Researcher: The site on the damage-inducible protein DinB from Paenibacillus mixes aromatic and aliphatic side chains with charged ones. How does a minibinder cover the oily surfaces while satisfying the polar groups?

The target sequence is: MKSLFQYNWQIRDEWFQRLELLPITELLKERNSGVGSIIKTMFHIIDVEYSWIRALQNKADLTFDINDYKNINSLKVLSDELRIEVKEYIDNWSRIRQKSQGGRKHHVTPH

The 68-residue starting binder is: MFRRFFRPRGGRNPKELIRELLYLMLDLIDEVLSAPPPPDPKVREIAERYREFAPWTLKLFDEEDEED

Predicted structure:
Amino acid sequence: MKSLFQYNWQIRDEWFQRLELLPITELLKERNSGVGSIIKTMFHIIDVEYSWIRALQNKADLTFDINDYKNINSLKVLSDELRIEVKEYIDNWSRIRQKSQGGRKHHVTPH
Amino acid sequence: MFRRFFRPRGGRNPKELIRELLYLMLDLIDEVLSAPPPPDPKVREIAERYREFAPWTLKLFDEEDEED
């Protein structure tokens, strides 16, 4: 499991390097495939990963406004920051699961 | 909004997240390769590597469902 996430992060980092070289108009261009543009799809990848990891930890979801992340550099900054929490969870996944085995969990969600 | 307020399939399951990320990365690849300028050779190389990786990973999940 950990190596699968690490490979996805390696590929994402290679994409940041290559896509940064494209004109911003190509990155924002609406397309009939994917999420609708290169920028939107990259943002969605970062957002989905983090949101799932928050839910797996029983933490409140944190939302990000795509309008603040409409270039490759800002997406890379966001990705690097959120990856710290994601990586920590994935590295300790079996330990976190083991510690929660002994009790029931019934909790009101904050939404 | 994440709505996993019921019992998830098989408890804590990052496998479903990996599956979602694989499909999204394949979507990204389709968008990048659809760009009008000819692709940078590095771009095509990254795309081909990931297109080999994704089916292997999905097959591992299918084998889990089959055997166990």

Modeller: All structures and binding effects here are computed, with none measured experimentally. Two binder helices lie against a mostly helical site, and each candidate is made from and compared with the best design so far.

Researcher: What do the binder substitutions F2H, R12K and E31D do?

Modeller: Phe2 has no steady contact, Arg12 grazes target Leu56, and first-helix Glu31 hydrogen-bonds to target Thr41 and the Val35–Ser37 backbone. Computed binding goes down. Asp31 bonds to target Ser33 instead, probably too short for the original network, though its effect is not isolated.

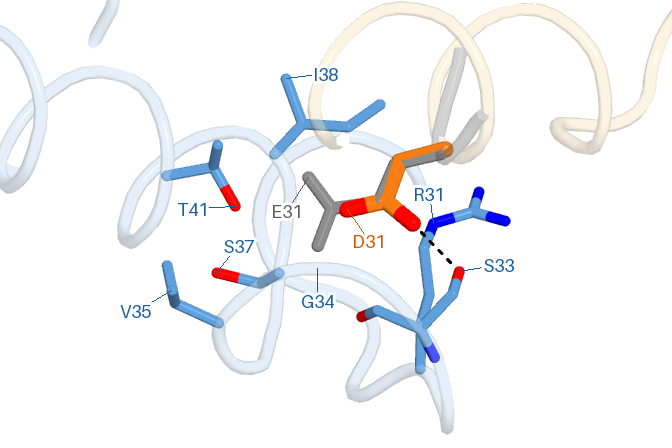
E31D near target Ser33, Ser37 and Thr41, with the old side chain gray, the new one orange and target residues blue. Throughout, dashed lines are the polar contacts of just the one model drawn; only those that persist from model to model count as bonds in the text.

Researcher: And R12D with L28F?

Modeller: Arg12 is peripheral, while first-helix Leu28 nestles among target Trp15, Ile38, Thr41, Met42 and Ile45. The pair is predicted to be very harmful. No reliable binding arrangement emerges; perhaps phenylalanine overfills that pocket.

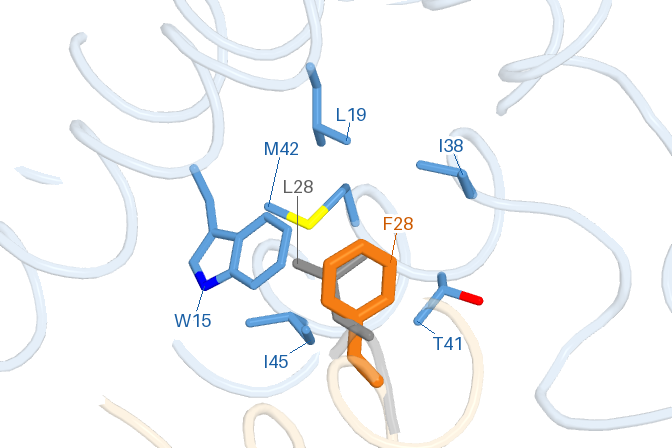
L28F among target Trp15, Met42 and Ile45.

Researcher: What about I18M alone?

Modeller: Ile18, in the first helix, rests on target Leu4 and Phe5. The substitution is predicted to be helpful and is kept. Met18 retains both contacts and adds target Asn8, plausibly because its flexible chain reaches farther.

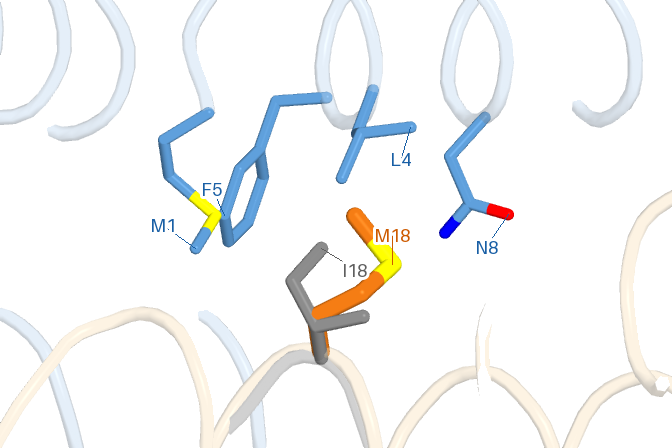
I18M beside target Leu4, Phe5 and Asn8.

Researcher: How do E16K, L17E, D27F and L28R fare?

Modeller: Glu16 touches target Trp52, Leu17 a patch including target Phe5 and Trp52, Asp27 target Gly34, and Leu28 its pocket. This candidate greatly underperforms in silico. Its placement is uncertain, but charges replacing two interface leucines would likely be costly to bury.

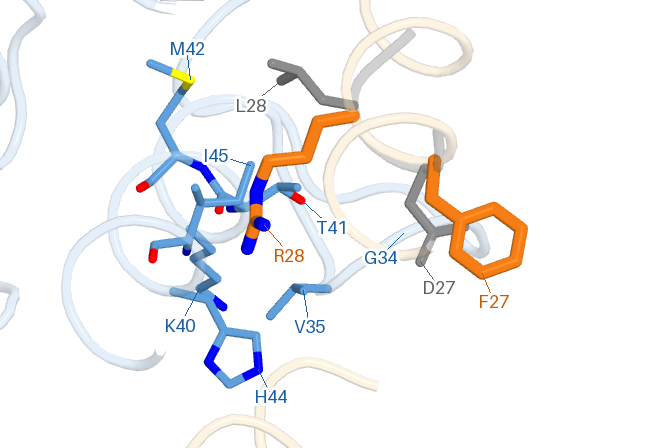
L28R and D27F laid onto the earlier design's pose, near target Gly34, Thr41 and Ile45.

Researcher: What happens with F53L?

Modeller: Phe53, in the second helix, lies against target Leu4 and Tyr7. Computed binding goes down sharply. Leu53 only brushes that tyrosine, suggesting that the broad ring is needed to span both residues.

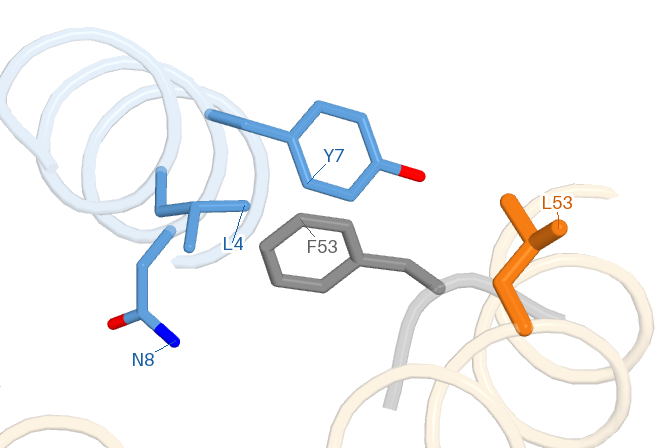
F53L beside target Leu4 and Tyr7.

Researcher: And R3M, L21W and K42E?

Modeller: Arg3 has no stable partner, first-helix Leu21 meets target Phe5 and Glu49, and second-helix Lys42 meets target Arg18. The candidate is predicted to bind much worse. Glu42 forms a salt bridge with that arginine and Trp21 touches more of the target, but the binder shifts and its Pro14 loses target Met1, Ile90 and Trp93. The bulky indole may act as a wedge.

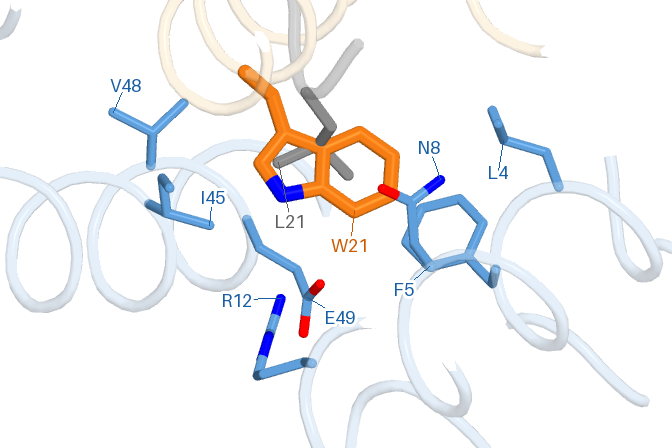
L21W among target Phe5, Asn8, Ile45 and Glu49.

Researcher: What of R7L, R9H and K15N?

Modeller: Neither loop arginine has a lasting contact, and first-helix Lys15 leans on target Met1. The set is predicted to be harmful. Asn15 keeps that contact while others come and go elsewhere, leaving no clear explanation.

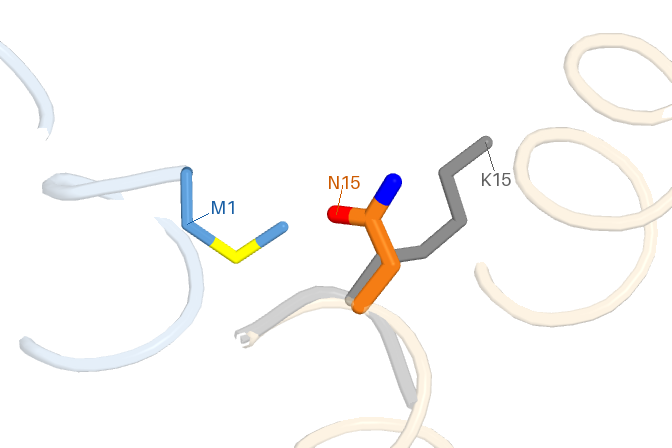
K15N beside target Met1.

Researcher: How about R4Y, P14L and E16M?

Modeller: Arg4 has no steady partner, first-helix Pro14 touches target Met1, Phe5, Ile90 and Trp93, and Glu16 touches target Trp52. This candidate outperforms in silico, and all three substitutions carry forward. Leu14 adds target Leu56 and Tyr89, Met16 stays on target Trp52, and Tyr4 remains unengaged. Fuller hydrophobic coverage is a likely reason, though the credit cannot be divided.

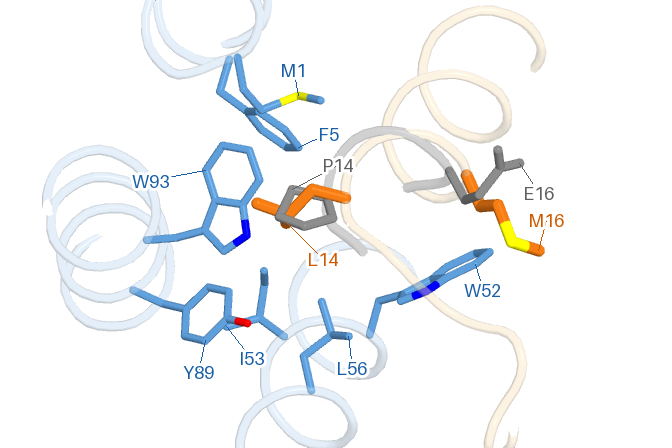
P14L and E16M near target Trp52, Leu56, Tyr89 and Trp93.

Researcher: What do M1N and L24P do?

Modeller: The binder's Met1 makes no steady contact, while Leu24 sits against target His44, Ile45 and Val48. Computed binding goes down steeply. Pro24 loses the valine, and proline, lacking a backbone hydrogen-bond donor, probably distorts the first helix.

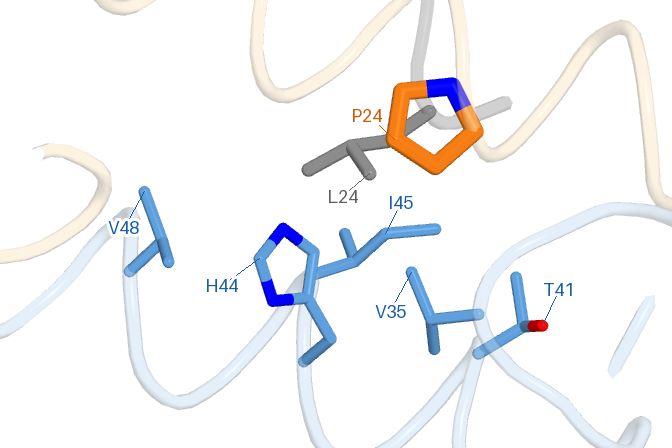
L24P near target His44, Ile45 and Val48.

Researcher: And L17I with E20Q?

Modeller: Leu17 contacts target Phe5, Val48, Glu49, Trp52 and Ile53; Glu20, a turn along, skims target Val48. The pair is predicted to be harmless, with binding about unchanged, and is not kept. Ile17 touches only target Trp52 and Leu56, while Gln20 rests on target Val48 and hydrogen-bonds to Trp52. Gains and losses may cancel.

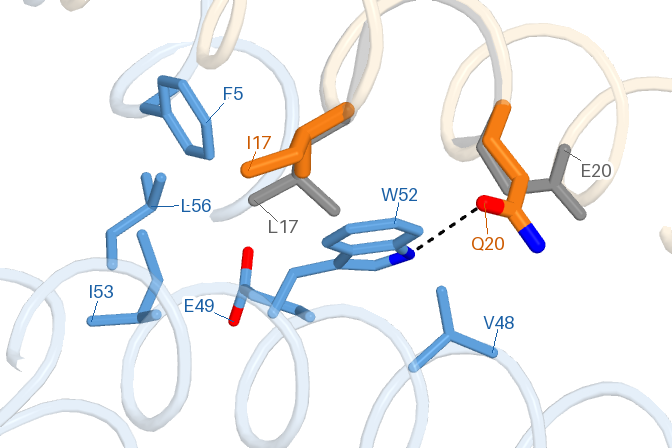
L17I and E20Q near target Val48, Trp52 and Leu56.

Researcher: What comes of M18G and F61T?

Modeller: Met18 covers target Leu4, Phe5 and Asn8, and second-helix Phe61 covers target Met1 and Leu4. The candidate is predicted to bind far worse. Thr61 keeps its partners, but Gly18 offers only a backbone hydrogen bond to target Asn8, and the binder moves. Glycine likely leaves a cavity and loosens the helix.

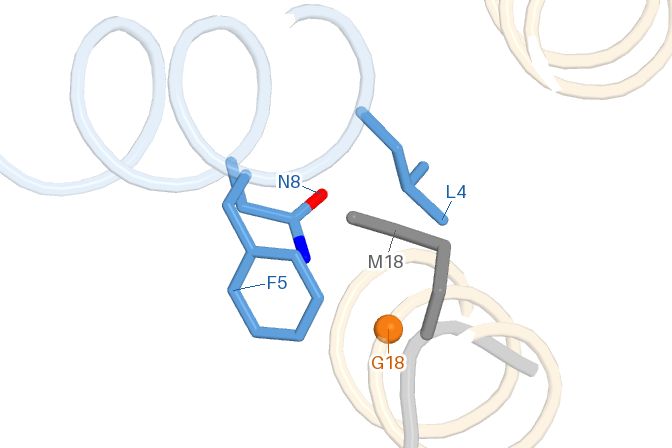
M18G beside target Leu4, Phe5 and Asn8.

Researcher: What about G11E, N13G, L17A and L60R?

Modeller: Gly11 and Leu60 lack steady contacts, Asn13 grazes target Trp52 and Leu56, and Leu17 occupies its broad patch. Computed binding goes up, making this the best design so far. Glu11, early in the first helix, lies on target Trp93 and forms a salt bridge with target Arg97. Ala17 keeps only target Trp52, to which binder Glu20 now hydrogen-bonds; Gly13 and Arg60 make glancing contacts. The new polar pairings may outweigh the lost packing.

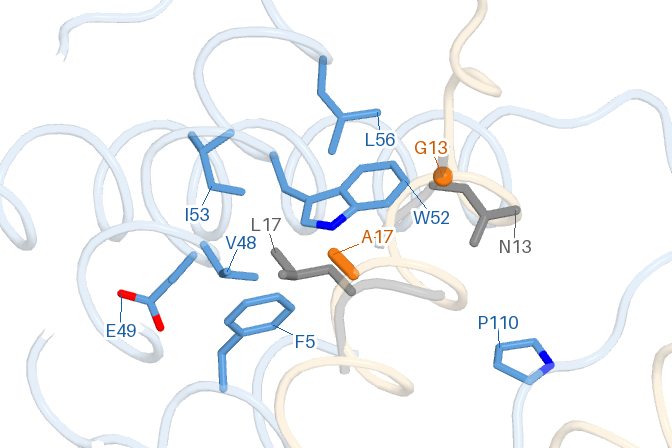
L17A and N13G near target Phe5, Trp52 and Leu56.

Researcher: And K15L with D27Q?

Modeller: Lys15 touches target Met1, and Asp27 target Gly34. The pair underperforms in silico. Both replacements keep those partners, so the contacts do not explain the result.

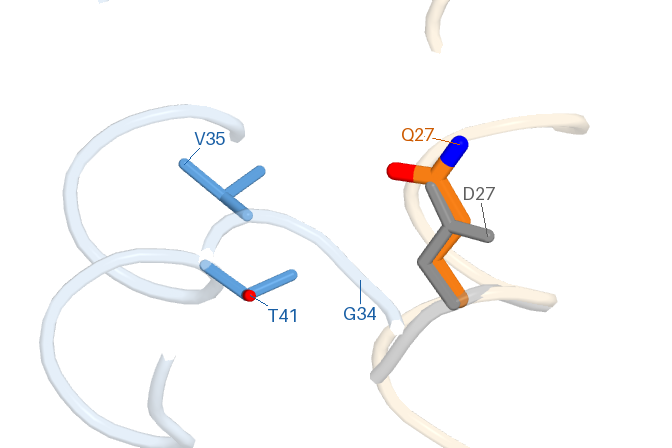
D27Q near target Gly34, Val35 and Thr41.

Researcher: How do M16Y, E31D and I46L fare?

Modeller: Met16 touches target Trp52, Glu31 bonds to the target's loop backbone and Thr41, and second-helix Ile46 meets target Ile11, Glu14 and Trp15. The combination is predicted to be harmful. Tyr16 disengages, Asp31 again switches to target Ser33, and Leu46 retains only target Glu14. Any of these losses could contribute.

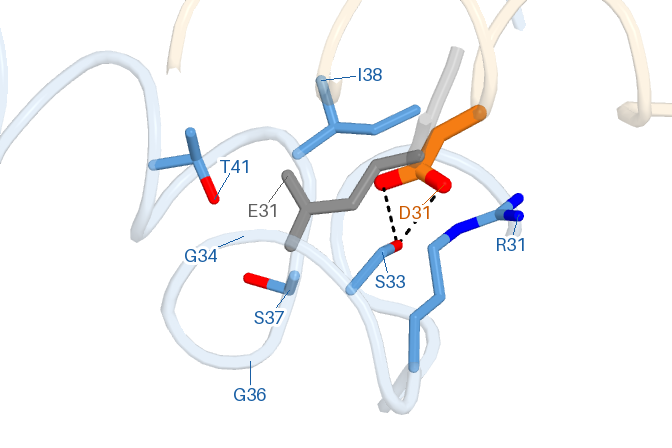
E31D near target Ser33, Gly36, Ser37 and Thr41.

Researcher: What happens with M1N and I29T?

Modeller: The binder's Met1 is unengaged, and first-helix Ile29 rests on target Trp15. The candidate is predicted to bind better, and both substitutions stay. Asn1 finds no steady partner, while Thr29 keeps the tryptophan contact and adds a hydrogen bond to it. Having both a methyl and a hydroxyl plausibly suits the indole.

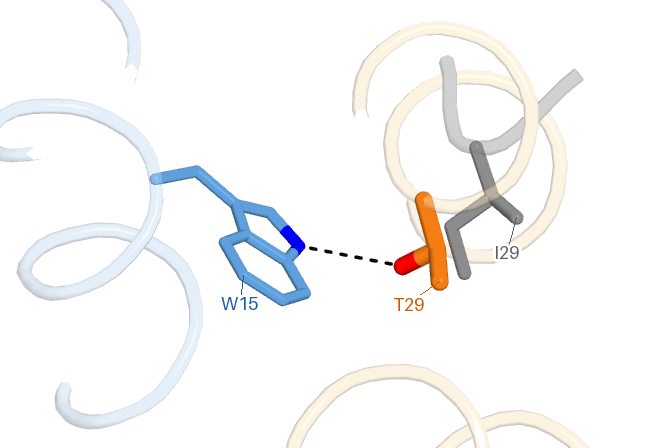
I29T beside target Trp15.

Researcher: And R7E, L14F, L21H and V43T?

Modeller: Arg7 now hydrogen-bonds to target Ser51 and touches Trp52 and Ala55. Leu14 occupies its hydrophobic patch, Leu21 meets target Phe5 and Glu49, and second-helix Val43 meets target Trp15 and Arg18. Computed binding goes down greatly. The binder shifts: Glu7 detaches, Phe14 reaches target Trp52 and Ile53, His21 loses target Phe5, and Thr43 trades its packing for a hydrogen bond to target Arg18. Added bulk and polarity may together spoil the fit.

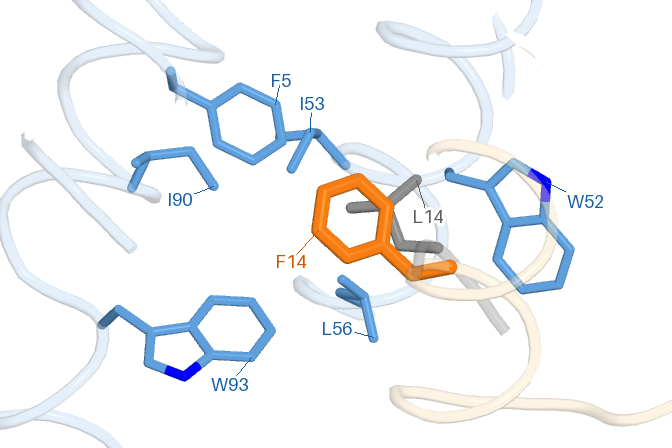
L14F, with the old binder laid onto the new pose, near target Phe5, Trp52 and Trp93.

Researcher: Which design is best overall?

Modeller: The one carrying M1N, R4Y, G11E, N13G, P14L, E16M, L17A, I18M, I29T and L60R. It is predicted to bind far better than the start, with a confidently modelled interface.

Its sequence is: NFRYFFRPRGERGLKMAMRELLYLMLDLTDEVLSAPPPPDPKVREIAERYREFAPWTLKRFDEEDEED

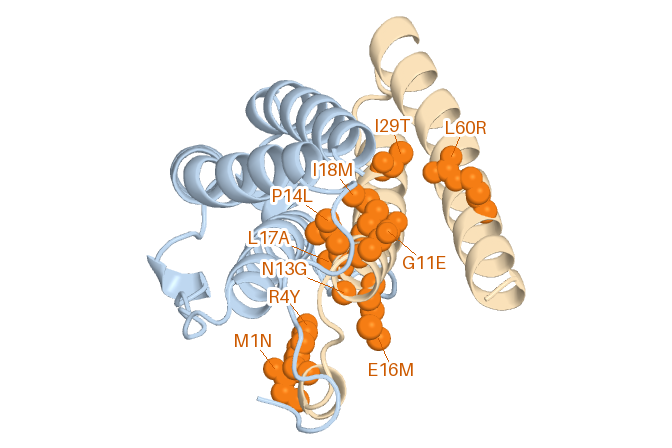
The final complex, with the target pale blue, the binder pale orange and side chains that differ from the start as orange spheres.

Researcher: What does this target want from a binder?

Modeller: The predictions favor medium-sized hydrophobic side chains along the binder's first helix: Leu14, Met18 and Leu21 around target Phe5, and Leu24 and Leu28 around target Ile45. On the second helix, they favor aromatic Phe53 against target Leu4 and Tyr7. Only positions 18 and 53 are tested alone, so the other preferences are less certain.

Around that core, they favor polar groups that reach a partner: binder Glu11 to target Arg97, Glu20 to target Trp52, Thr29 to target Trp15, and Glu31 to target Thr41. Position 17 can be small. They disfavor candidates with rings at 21 or 28, charges in the hydrophobic core, glycine at 18, proline at 24, aspartate at 31 or leucine at 53.